A protein surface where a helix runs beside β-strands poses a mixed chemical problem. At this site on a nuclear transport factor 2 family protein from Nonomuraea typhae, leucines and valines lie among glutamines and polar backbone groups. A binder, here a nanobody, has to cover greasy side chains while compensating any polar group that it strips of water.

The target sequence: MTTDNLSIVQQALAALVQTGDVDALAPLLTEDFVHHRPDASATKTEWLDAVRAALKHIDGMQVEVQHVLASGDHVVMHSRRWLPGAEPGIVVVDVWRFDEGRIAEAWEIIEPVSRAAEHLSWWDIR

The starting nanobody: EVQLVESGGGLVQAGGSLRLSCVASGISVEKYAMAWYRQPPGNERDWVATIAGNIIMRADSVKGRFTVSRDNAKNTLYLQMNSLEPEDTATYYCWDFKNKIWGQGTLVTVSS

Folding the sequences together gives this model.
């Protein structure tokens, strides 16, 4: 039975959202896993510690998956996420690269919805 | 002893609708992630949709046409399939991520 990369993403999401069990996430990652944000990167240990800390604050977070696409050894997920009563929340794009059935590298791009219009000034469009 | 029993498959004309059911025993559909997969004739199993807590994910090929839901009181997972196309012809399976158990499947045939 071949395990596809989408199934692994779904297992990781289930572990975090339903149980908050970060220890269940660790075996799904390679030992040399690296997580990237535009401004920083984290090792496996650093990233898992950050996730554990964040779970204390995101209880009840809603996630609406807009797109999930798999191609080769990559999976891309586009989602909206928010806490009830603290809308409009964020838009997130996650890109995961897999190595033999485990997540080896991840990129996370987050855009806060309330600040999205501020990016128009980059193009000097007024 | 976890069991998943799919039902609701059958023959339907293109453009029609069908609702599949997956009755679970030995596992809570409310507490654990569940998914629908389908296996077209002569092909590998393809992911269709997952429900995990308040998160629903659907394959892009079925987005807008298929809806996943559950009835916690009946411990039943549903797949509402609308605007069916011949390429939706497949055996549809329920999947339990916790115990890694498949149901027996229910055949959906969409005629043109």
């Amino acid at each position: 039975m071949t395990t596809d990369n989408l199934s692994i993403v779904q297992q990781a999401l289930a572990a975090l959202v339903q149980t908050g069990d970060v220890d269940a996430l660790a075996p799904l990652l390679t030992e040399d896993f690296v997580h990237h944000r535009p401004d920083a990167s984290a090792t496996k240990t650093e990233w898992l510690d950050a996730v554990r800390a964040a779970l204390k604050h995101i209880d009840g977070m809603q996630v609406e998956v807009q797109h999930v696409l798999a191609s080769g050894d990559h999976v891309v997920m586009h989602s909206r996420r928010w806490l009830p009563g603290a809308e409009p929340g964020i838009v997130v794009v996650d890109v995961w690269r897999f190595d033999e059935g485990r997540i080896a590298e991840a990129w996370e791009i987050i855009e806060p919805v309330s600040r999205a219009a501020e990016h128009l000034s980059w193009w000097d469009i007024r | 002893e976890v069991q998943l029993v799919e039902s609701g498959g059958g023959l339907v004309q293109a453009g029609g609708s069908l609702r599949l059911s997956c009755v679970a025993s030995g596992i809570s559909v409310e507490k654990y992630a569940m998914a629908w997969y389908r296996q077209p004739p002569g092909n590998e199993r393809d992911w269709v949709a997952t429900i995990a807590g308040n998160i629903i994910m659907r394959a892009d090929s079925v987005k807008g046409r298929f809806t996943v839901s559950r009835d916690n009181a009946k411990n039943t997972l549903y797949l509402q399939m609308n605007s069916l196309e011949p390429e939706d012809t497949a055996t549809y399976y329920c999947w339990d991520f916790k115990n890694k158990i498949w149901g027996q499947g229910t055949l959906v045939t969409v005629s043109s």

All structures and binding changes described here are computational predictions, not laboratory observations. Residues are numbered sequentially along each chain, without an antibody numbering scheme. Mutations are always in the binder, and each design is made from, and compared with, the parent sequence, meaning the best one so far.

The first design is Gly53Asp + Asn54Ser + Ile55Thr + Arg58Pro, all in CDR2, the second of the nanobody's binding loops. Asn54 hydrogen-bonds to the backbone of target Met61 and rests against target Gln62, while Ile55 lies on the target's Val17 and Val63. Gly53 and Arg58 make no lasting contact. Given these mutations, the binder is predicted to bind the target worse. It can no longer be placed reliably, so its new contacts are unknown. A shorter side chain at 54 and a more polar one at 55 may erode the existing contacts, though the proline could also distort the backbone.

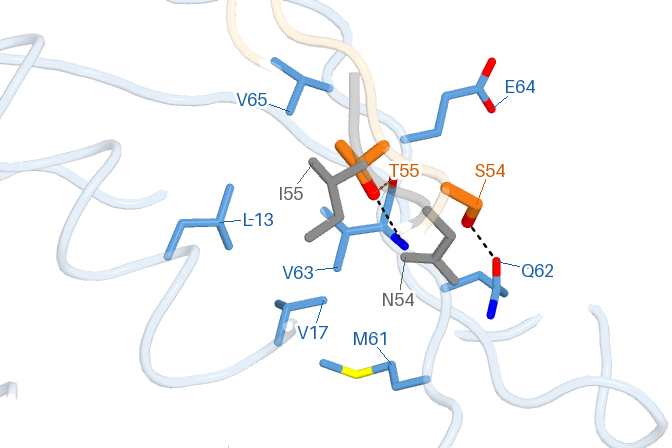
Ile55Thr and Asn54Ser near target Val17, Met61, Gln62 and Val63, with old side chains in gray, new ones in orange and target residues in blue. The close-ups each come from a single predicted structure, whose polar contacts are dashed; the text goes by what most predictions agree on, which may be fewer bonds.

Lys31Thr + Ile55Phe + Ile56Val + Phe97His reaches into all three loops. Ile55 sits on the target valines and Phe97 on target Gln10 and Gln11, whereas Lys31 only grazes target Gln18, as Ile56 does target Val65. With these mutations, predicted binding weakens, and no dependable arrangement of the complex emerges. Phenylalanine may be too bulky at 55, or histidine may cover the helix less well at 97, but the effects cannot be separated.

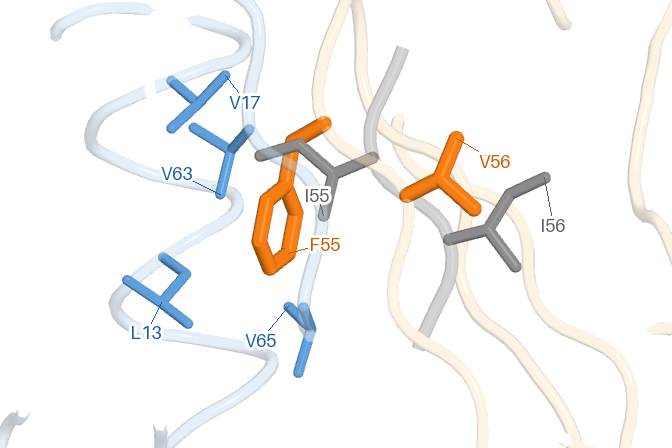
Ile55Phe and Ile56Val beside target Leu13, Val17, Val63 and Val65.

Lys31Arg + Gly53Val alters the lysine that brushes target Gln18 and a glycine with no regular partner. With the pair in place, the modelled binder plausibly binds worse. Its position on the target is uncertain, and the old contacts offer little explanation. Glycine can adopt backbone angles that a β-branched valine resists, so loop strain is one possibility.

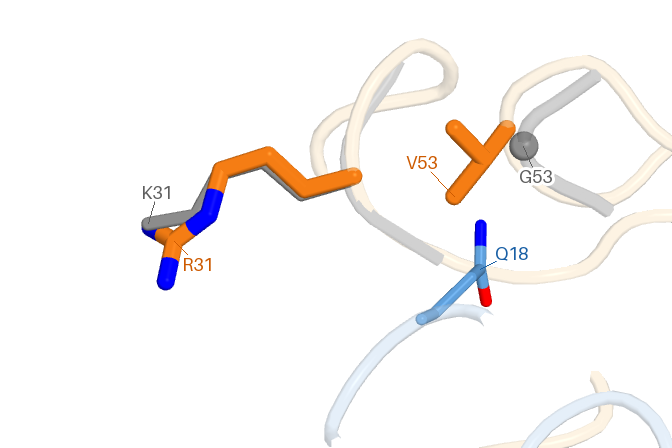
Lys31Arg and Gly53Val, overlaid on the parent's pose, with target Gln18.

In Thr50Val + Ala52Arg + Asn54Thr + Arg58Val, the outgoing Thr50 hydrogen-bonds to target Gln10, Ala52 touches target Ala14, and Asn54 engages target Met61 and Gln62. Arg58 has no steady partner. Carrying these mutations, the computed complex appears less stable than that of the parent sequence, and its geometry is unresolved. Valine resembles threonine in shape but lacks the hydroxyl needed for the hydrogen bond, and arginine needs far more room than alanine. Either could contribute.

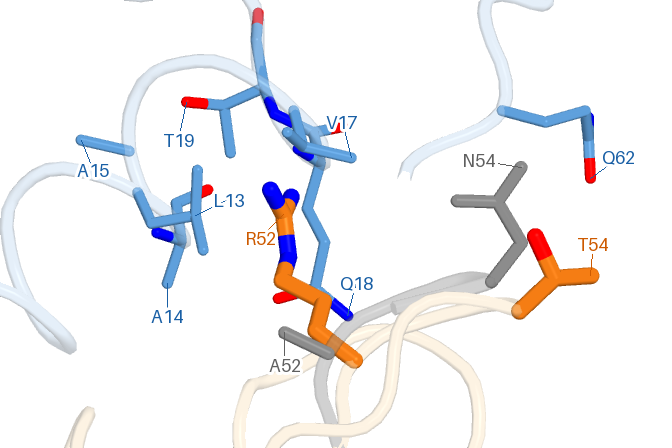
Ala52Arg and Asn54Thr, superimposed on the parent's pose, near target Leu13, Ala14, Val17, Gln18 and Gln62.

Gly53Tyr + Asn54Glu + Ile56Pro + Met57Ala includes Met57, which stretches across the target's Gln10, Leu13 and Val65. Of the others, Asn54 bonds to the target backbone, Ile56 skims target Val65, and Gly53 has no stable contact. The combination leaves the nanobody a weaker binder in the prediction, with no clear docking position. Alanine cannot match methionine's reach, and neither a glutamate side chain nor a proline backbone normally donates a hydrogen bond, so several losses may add up.

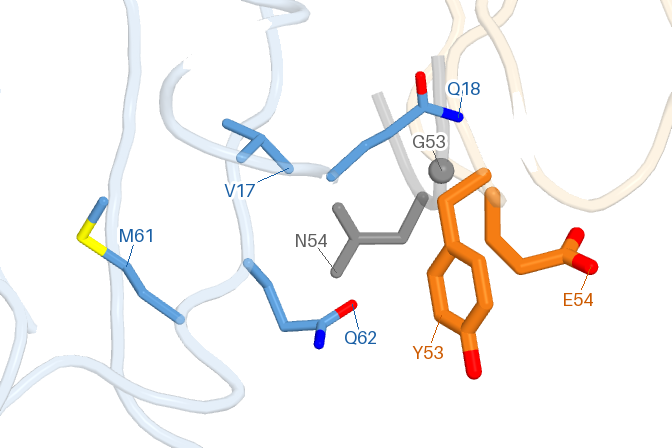
Asn54Glu and Gly53Tyr, placed on the parent's pose, with target Val17, Gln18, Met61 and Gln62.

Asn54Phe changes only the residue that meets target Gln62 and the backbone of target Met61. If the binder is given this mutation, it is expected to bind worse. No trustworthy structure results, but this time the cost belongs to one position. A phenyl ring has no counterpart to the asparagine amide, which suggests that hydrogen bonding to the target backbone matters here, although the ring's bulk could also interfere.

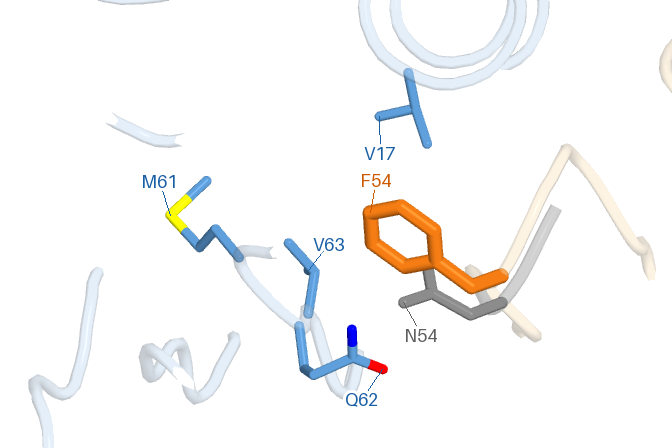
Asn54Phe among target Val17, Met61, Gln62 and Val63.

Val29Gln + Ile55Val pairs a CDR1 residue that has no persistent contact with the isoleucine on target Val17 and Val63. With these mutations, predicted binding improves, and both enter the parent sequence. Val55 lies against target Leu13 and Val63, and the binder's Ala52 shifts from target Ala14 to Leu13. Gln29 still has no steady partner. Valine keeps isoleucine's branched, nonpolar character with one carbon fewer, perhaps letting the loop settle differently, but an indirect effect of Gln29 cannot be excluded.

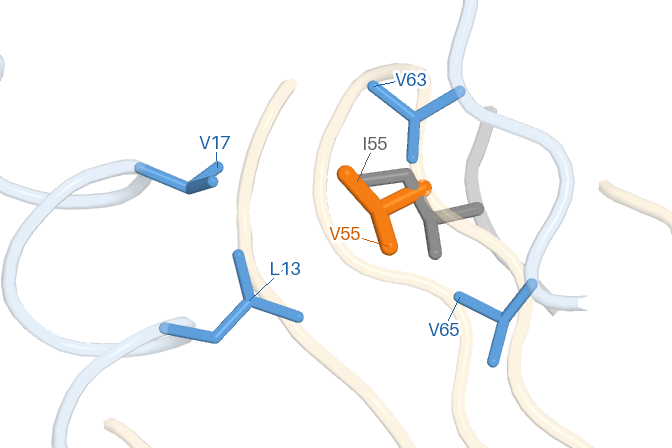
Ile55Val beside target Leu13, Val17, Val63 and Val65.

Val55Pro replaces that new valine, which touches target Leu13 and Val63. With proline in place, the prediction is for much worse binding, and the nanobody finds no definite seat. Proline is close to valine in size, so the likelier trouble is its ring, which restricts the backbone, removes the amide hydrogen and presents a different shape to the target.

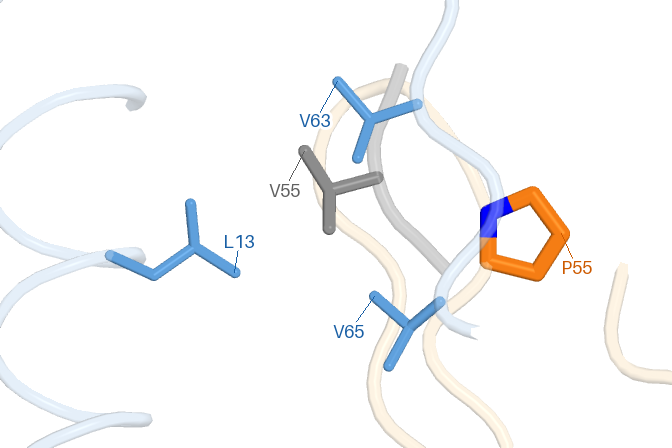
Val55Pro, overlaid on the parent's pose, with target Leu13, Val63 and Val65.

Lys98Tyr changes a CDR3 residue that leans on target Gln18. Carrying it, the modelled complex appears about as stable as that of the parent sequence. Tyrosine leans on the same glutamine, so this contact seems to need neither a positive charge nor an aromatic ring in particular. The parent sequence keeps Lys98.

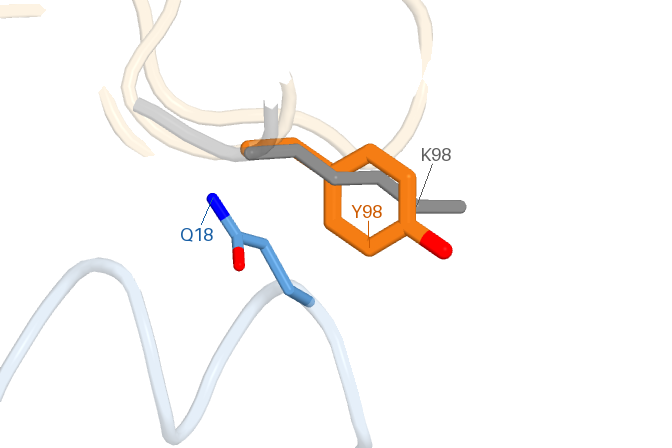
Lys98Tyr next to target Gln18.

Ala33Gly acts on a CDR1 alanine nestled against target Ala14 and Gln18. The mutation leaves the nanobody a weaker predicted binder, without a well-defined bound position. Only a methyl group is gone, but it probably fills space against the helix, and glycine may also loosen the binder's backbone.

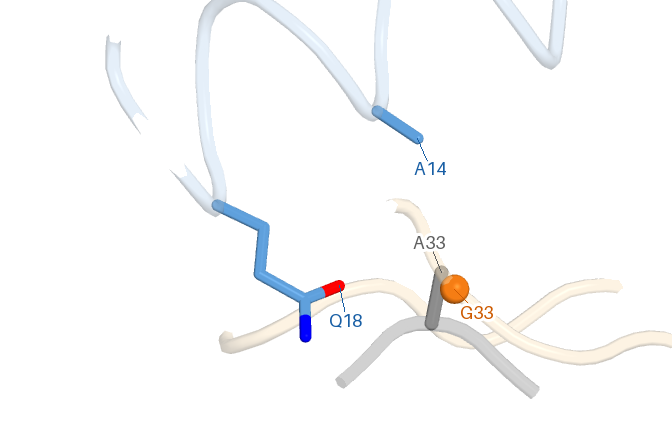
Ala33Gly facing target Ala14 and Gln18.

In Lys31Leu + Tyr32Leu + Thr50Ala + Ala52Gly, Lys31 and Tyr32 lightly touch target Val17 and Gln18 respectively. Thr50 bonds to target Gln10, and Ala52 now rests on target Leu13 and Val17. Given this set, the binder is expected to bind far worse. Its new contacts cannot be assigned. Trimming both 50 and 52 could leave a gap over the helix, while replacing Tyr32 might unsettle CDR1.

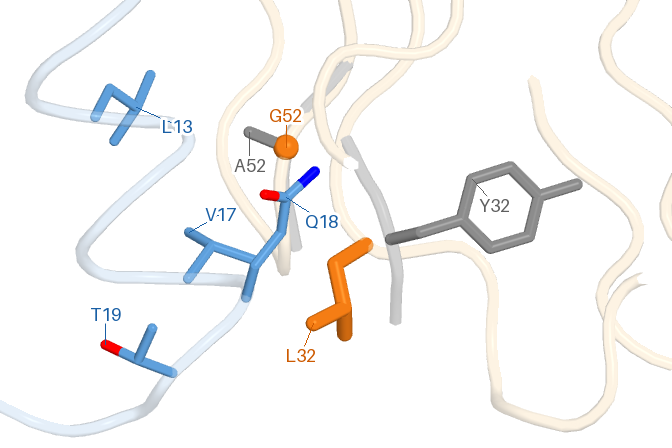
Ala52Gly and Tyr32Leu, superimposed on the parent's pose, near target Leu13, Val17, Gln18 and Thr19.

Ala52Pro + Asn54Gln + Ile56Arg + Lys98Thr involves the same alanine, the asparagine bonded to target Met61, an isoleucine at the fringe of target Val63 and Val65, and the lysine on target Gln18. With these mutations, computed binding weakens sharply, and no convincing complex forms. Glutamine keeps the amide, but its extra carbon may misplace it. Proline and arginine could just as well disturb the loop.

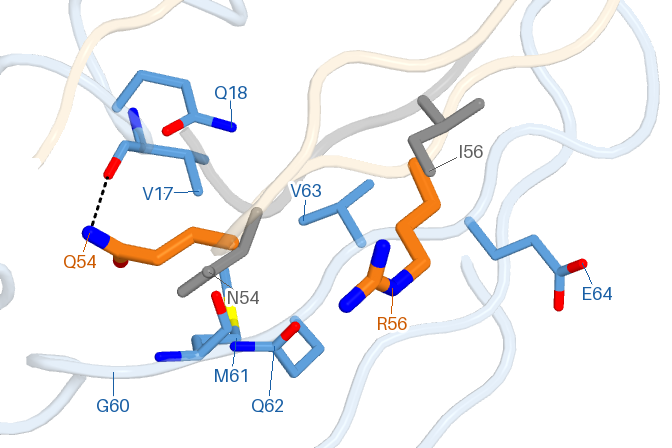
Asn54Gln and Ile56Arg with target Val17, Gln18 and the stretch from Gly60 to Glu64.

Thr50Phe exchanges the threonine that hydrogen-bonds to target Gln10 for an aromatic residue. With it in place, the modelled binder binds far better, and Phe50 joins the parent sequence. The ring lies against target Gln10 and Leu13. The binder's Ala52 and Val55 let go of that leucine, Asn54 gains a hydrogen bond to target Gln62, and the backbone of Ile56 pairs with the backbones of target Val63 and Val65. The ring probably buries enough surface to outweigh the lost bond, and it may help CDR2 line up along the target strand. Notice that glutamine need not have a polar partner, since its methylene groups and flat amide also offer a packing surface.

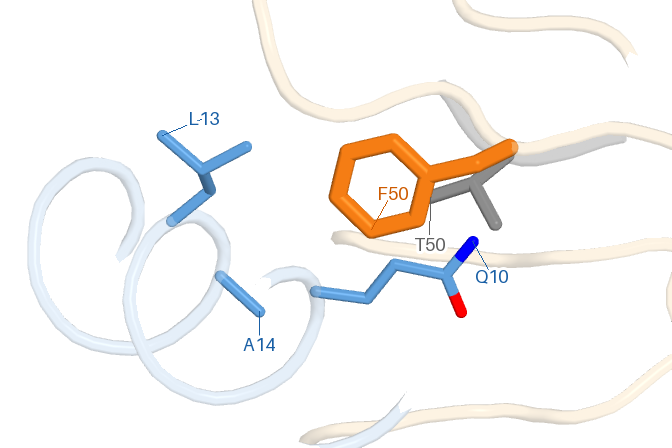
Thr50Phe against target Gln10, Leu13 and Ala14.

Ala52Val + Gly53Asp + Asn54His + Val55Ile rewrites a continuous piece of CDR2. Ala52 contacts target Val17, which Gly53 just reaches, and Val55 sits on target Val63. Asn54 hydrogen-bonds to target Met61 and Gln62 and, backbone to backbone, to target Val63. Carrying these mutations, the predicted complex appears more stable than that of the parent sequence, and all four are kept.

Val52, Asp53 and Ile55 retain their predecessors' partners, while His54 lies against target Gln62 and Val63 and bonds to the latter's backbone. Ile56 loses its backbone pairing, and the binder's Lys63 loses its packing against target Gln66, so the contacts alone do not explain the gain. The larger side chains at 52 and 55 may fill space better. Gly53Asp also appeared in the first design, a reminder that a group's outcome says little about any one member.

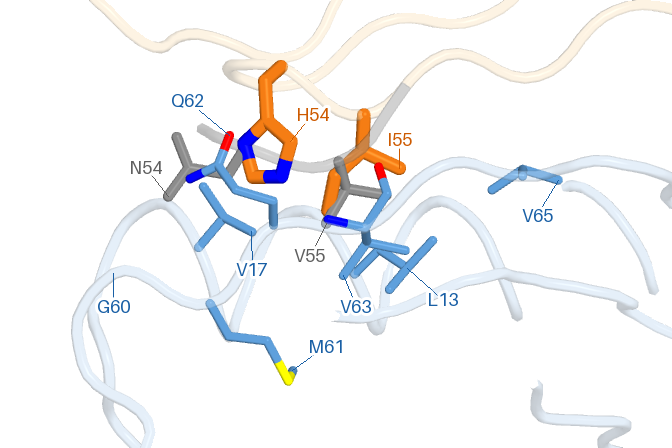
Asn54His and Val55Ile near target Val17, Met61, Gln62, Val63 and Val65.

Ala33Arg + Ile56Leu alters the alanine against target Ala14 and an isoleucine in glancing contact with target Val65. The pair leaves the nanobody a much weaker binder by prediction, with no credible placement. Arginine crowding the helix where a methyl group fitted is the likelier cause, though the milder leucine swap is not tested alone.

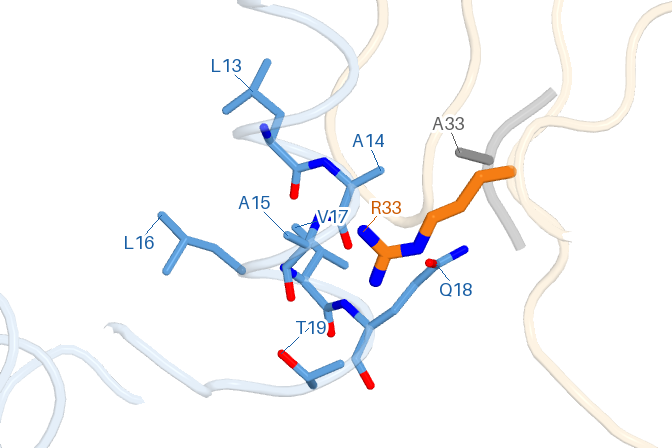
Ala33Arg, placed on the parent's pose, beside target residues Leu13 through Thr19.

His54Leu replaces the histidine that contacts target Gln62 and Val63 and bonds to the Val63 backbone. If the binder is given leucine here, it is predicted to bind worse. Leu54 scarcely reaches either residue, and its side chain cannot hydrogen-bond. As with Asn54Phe, a purely nonpolar group seems a poor match for this stretch of target backbone.

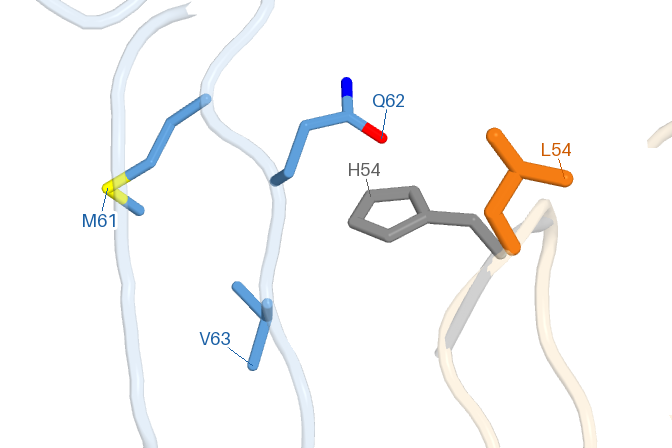
His54Leu alongside target Met61, Gln62 and Val63.

Ile55Gln changes the residue resting on target Val63. With glutamine, predicted binding weakens greatly, and the bound arrangement becomes uncertain. An amide among the target's valines would probably shed water without finding a compensating partner.

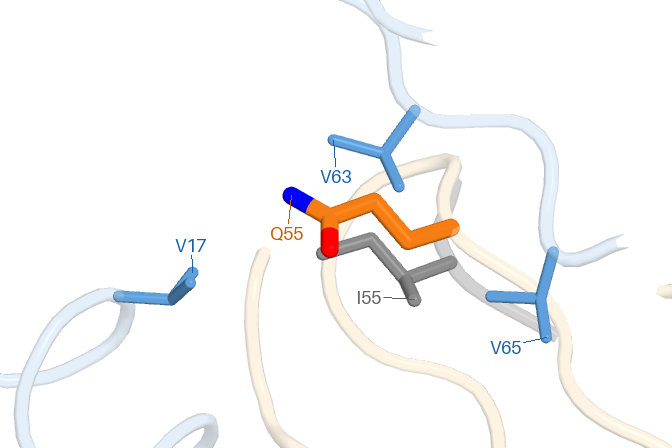
Ile55Gln with target Val17, Val63 and Val65.

The best design overall is therefore Val29Gln + Thr50Phe + Ala52Val + Gly53Asp + Asn54His, with position 55 back at its original isoleucine. It is predicted to bind far better than the starting nanobody, and its interface is modelled with confidence.

Its sequence: EVQLVESGGGLVQAGGSLRLSCVASGISQEKYAMAWYRQPPGNERDWVAFIVDHIIMRADSVKGRFTVSRDNAKNTLYLQMNSLEPEDTATYYCWDFKNKIWGQGTLVTVSS

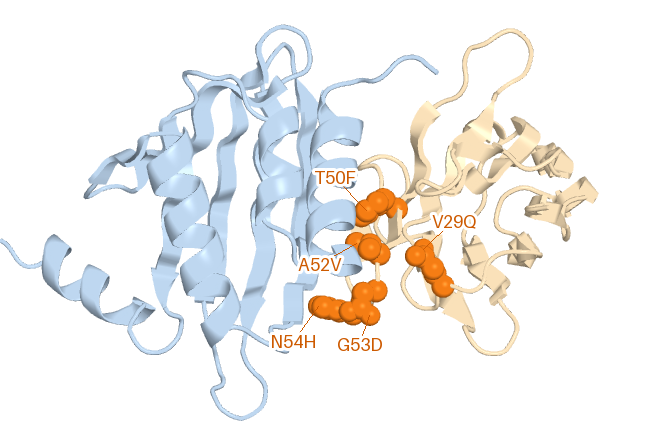
The whole final complex, with the target in pale blue, the binder in pale orange and the side chains that differ from the start as orange spheres.

Along the target helix, the predictions favor nonpolar binder side chains sized to the available room: phenylalanine at 50 over target Gln10, alanine at 33 against target Ala14 and, less certainly, valine at 52 on target Val17. Along the target strand, they favor a hydrogen-bonding residue at 54 that can reach the backbone, such as histidine or asparagine, followed by isoleucine or valine at 55 on target Val63.

The binder's Phe97 on target Gln10 and Gln11, Met57 on target Val65 and Val68, Trp47 on target Leu6 and Val68, and Lys63 bonded to the backbone of target Gln66 complete the modelled interface, though none is tested alone. Position 98 accepts lysine or tyrosine about equally. The predictions argue against glycine, and probably a large residue, at 33, against purely nonpolar side chains at 54, and against proline or glutamine at 55.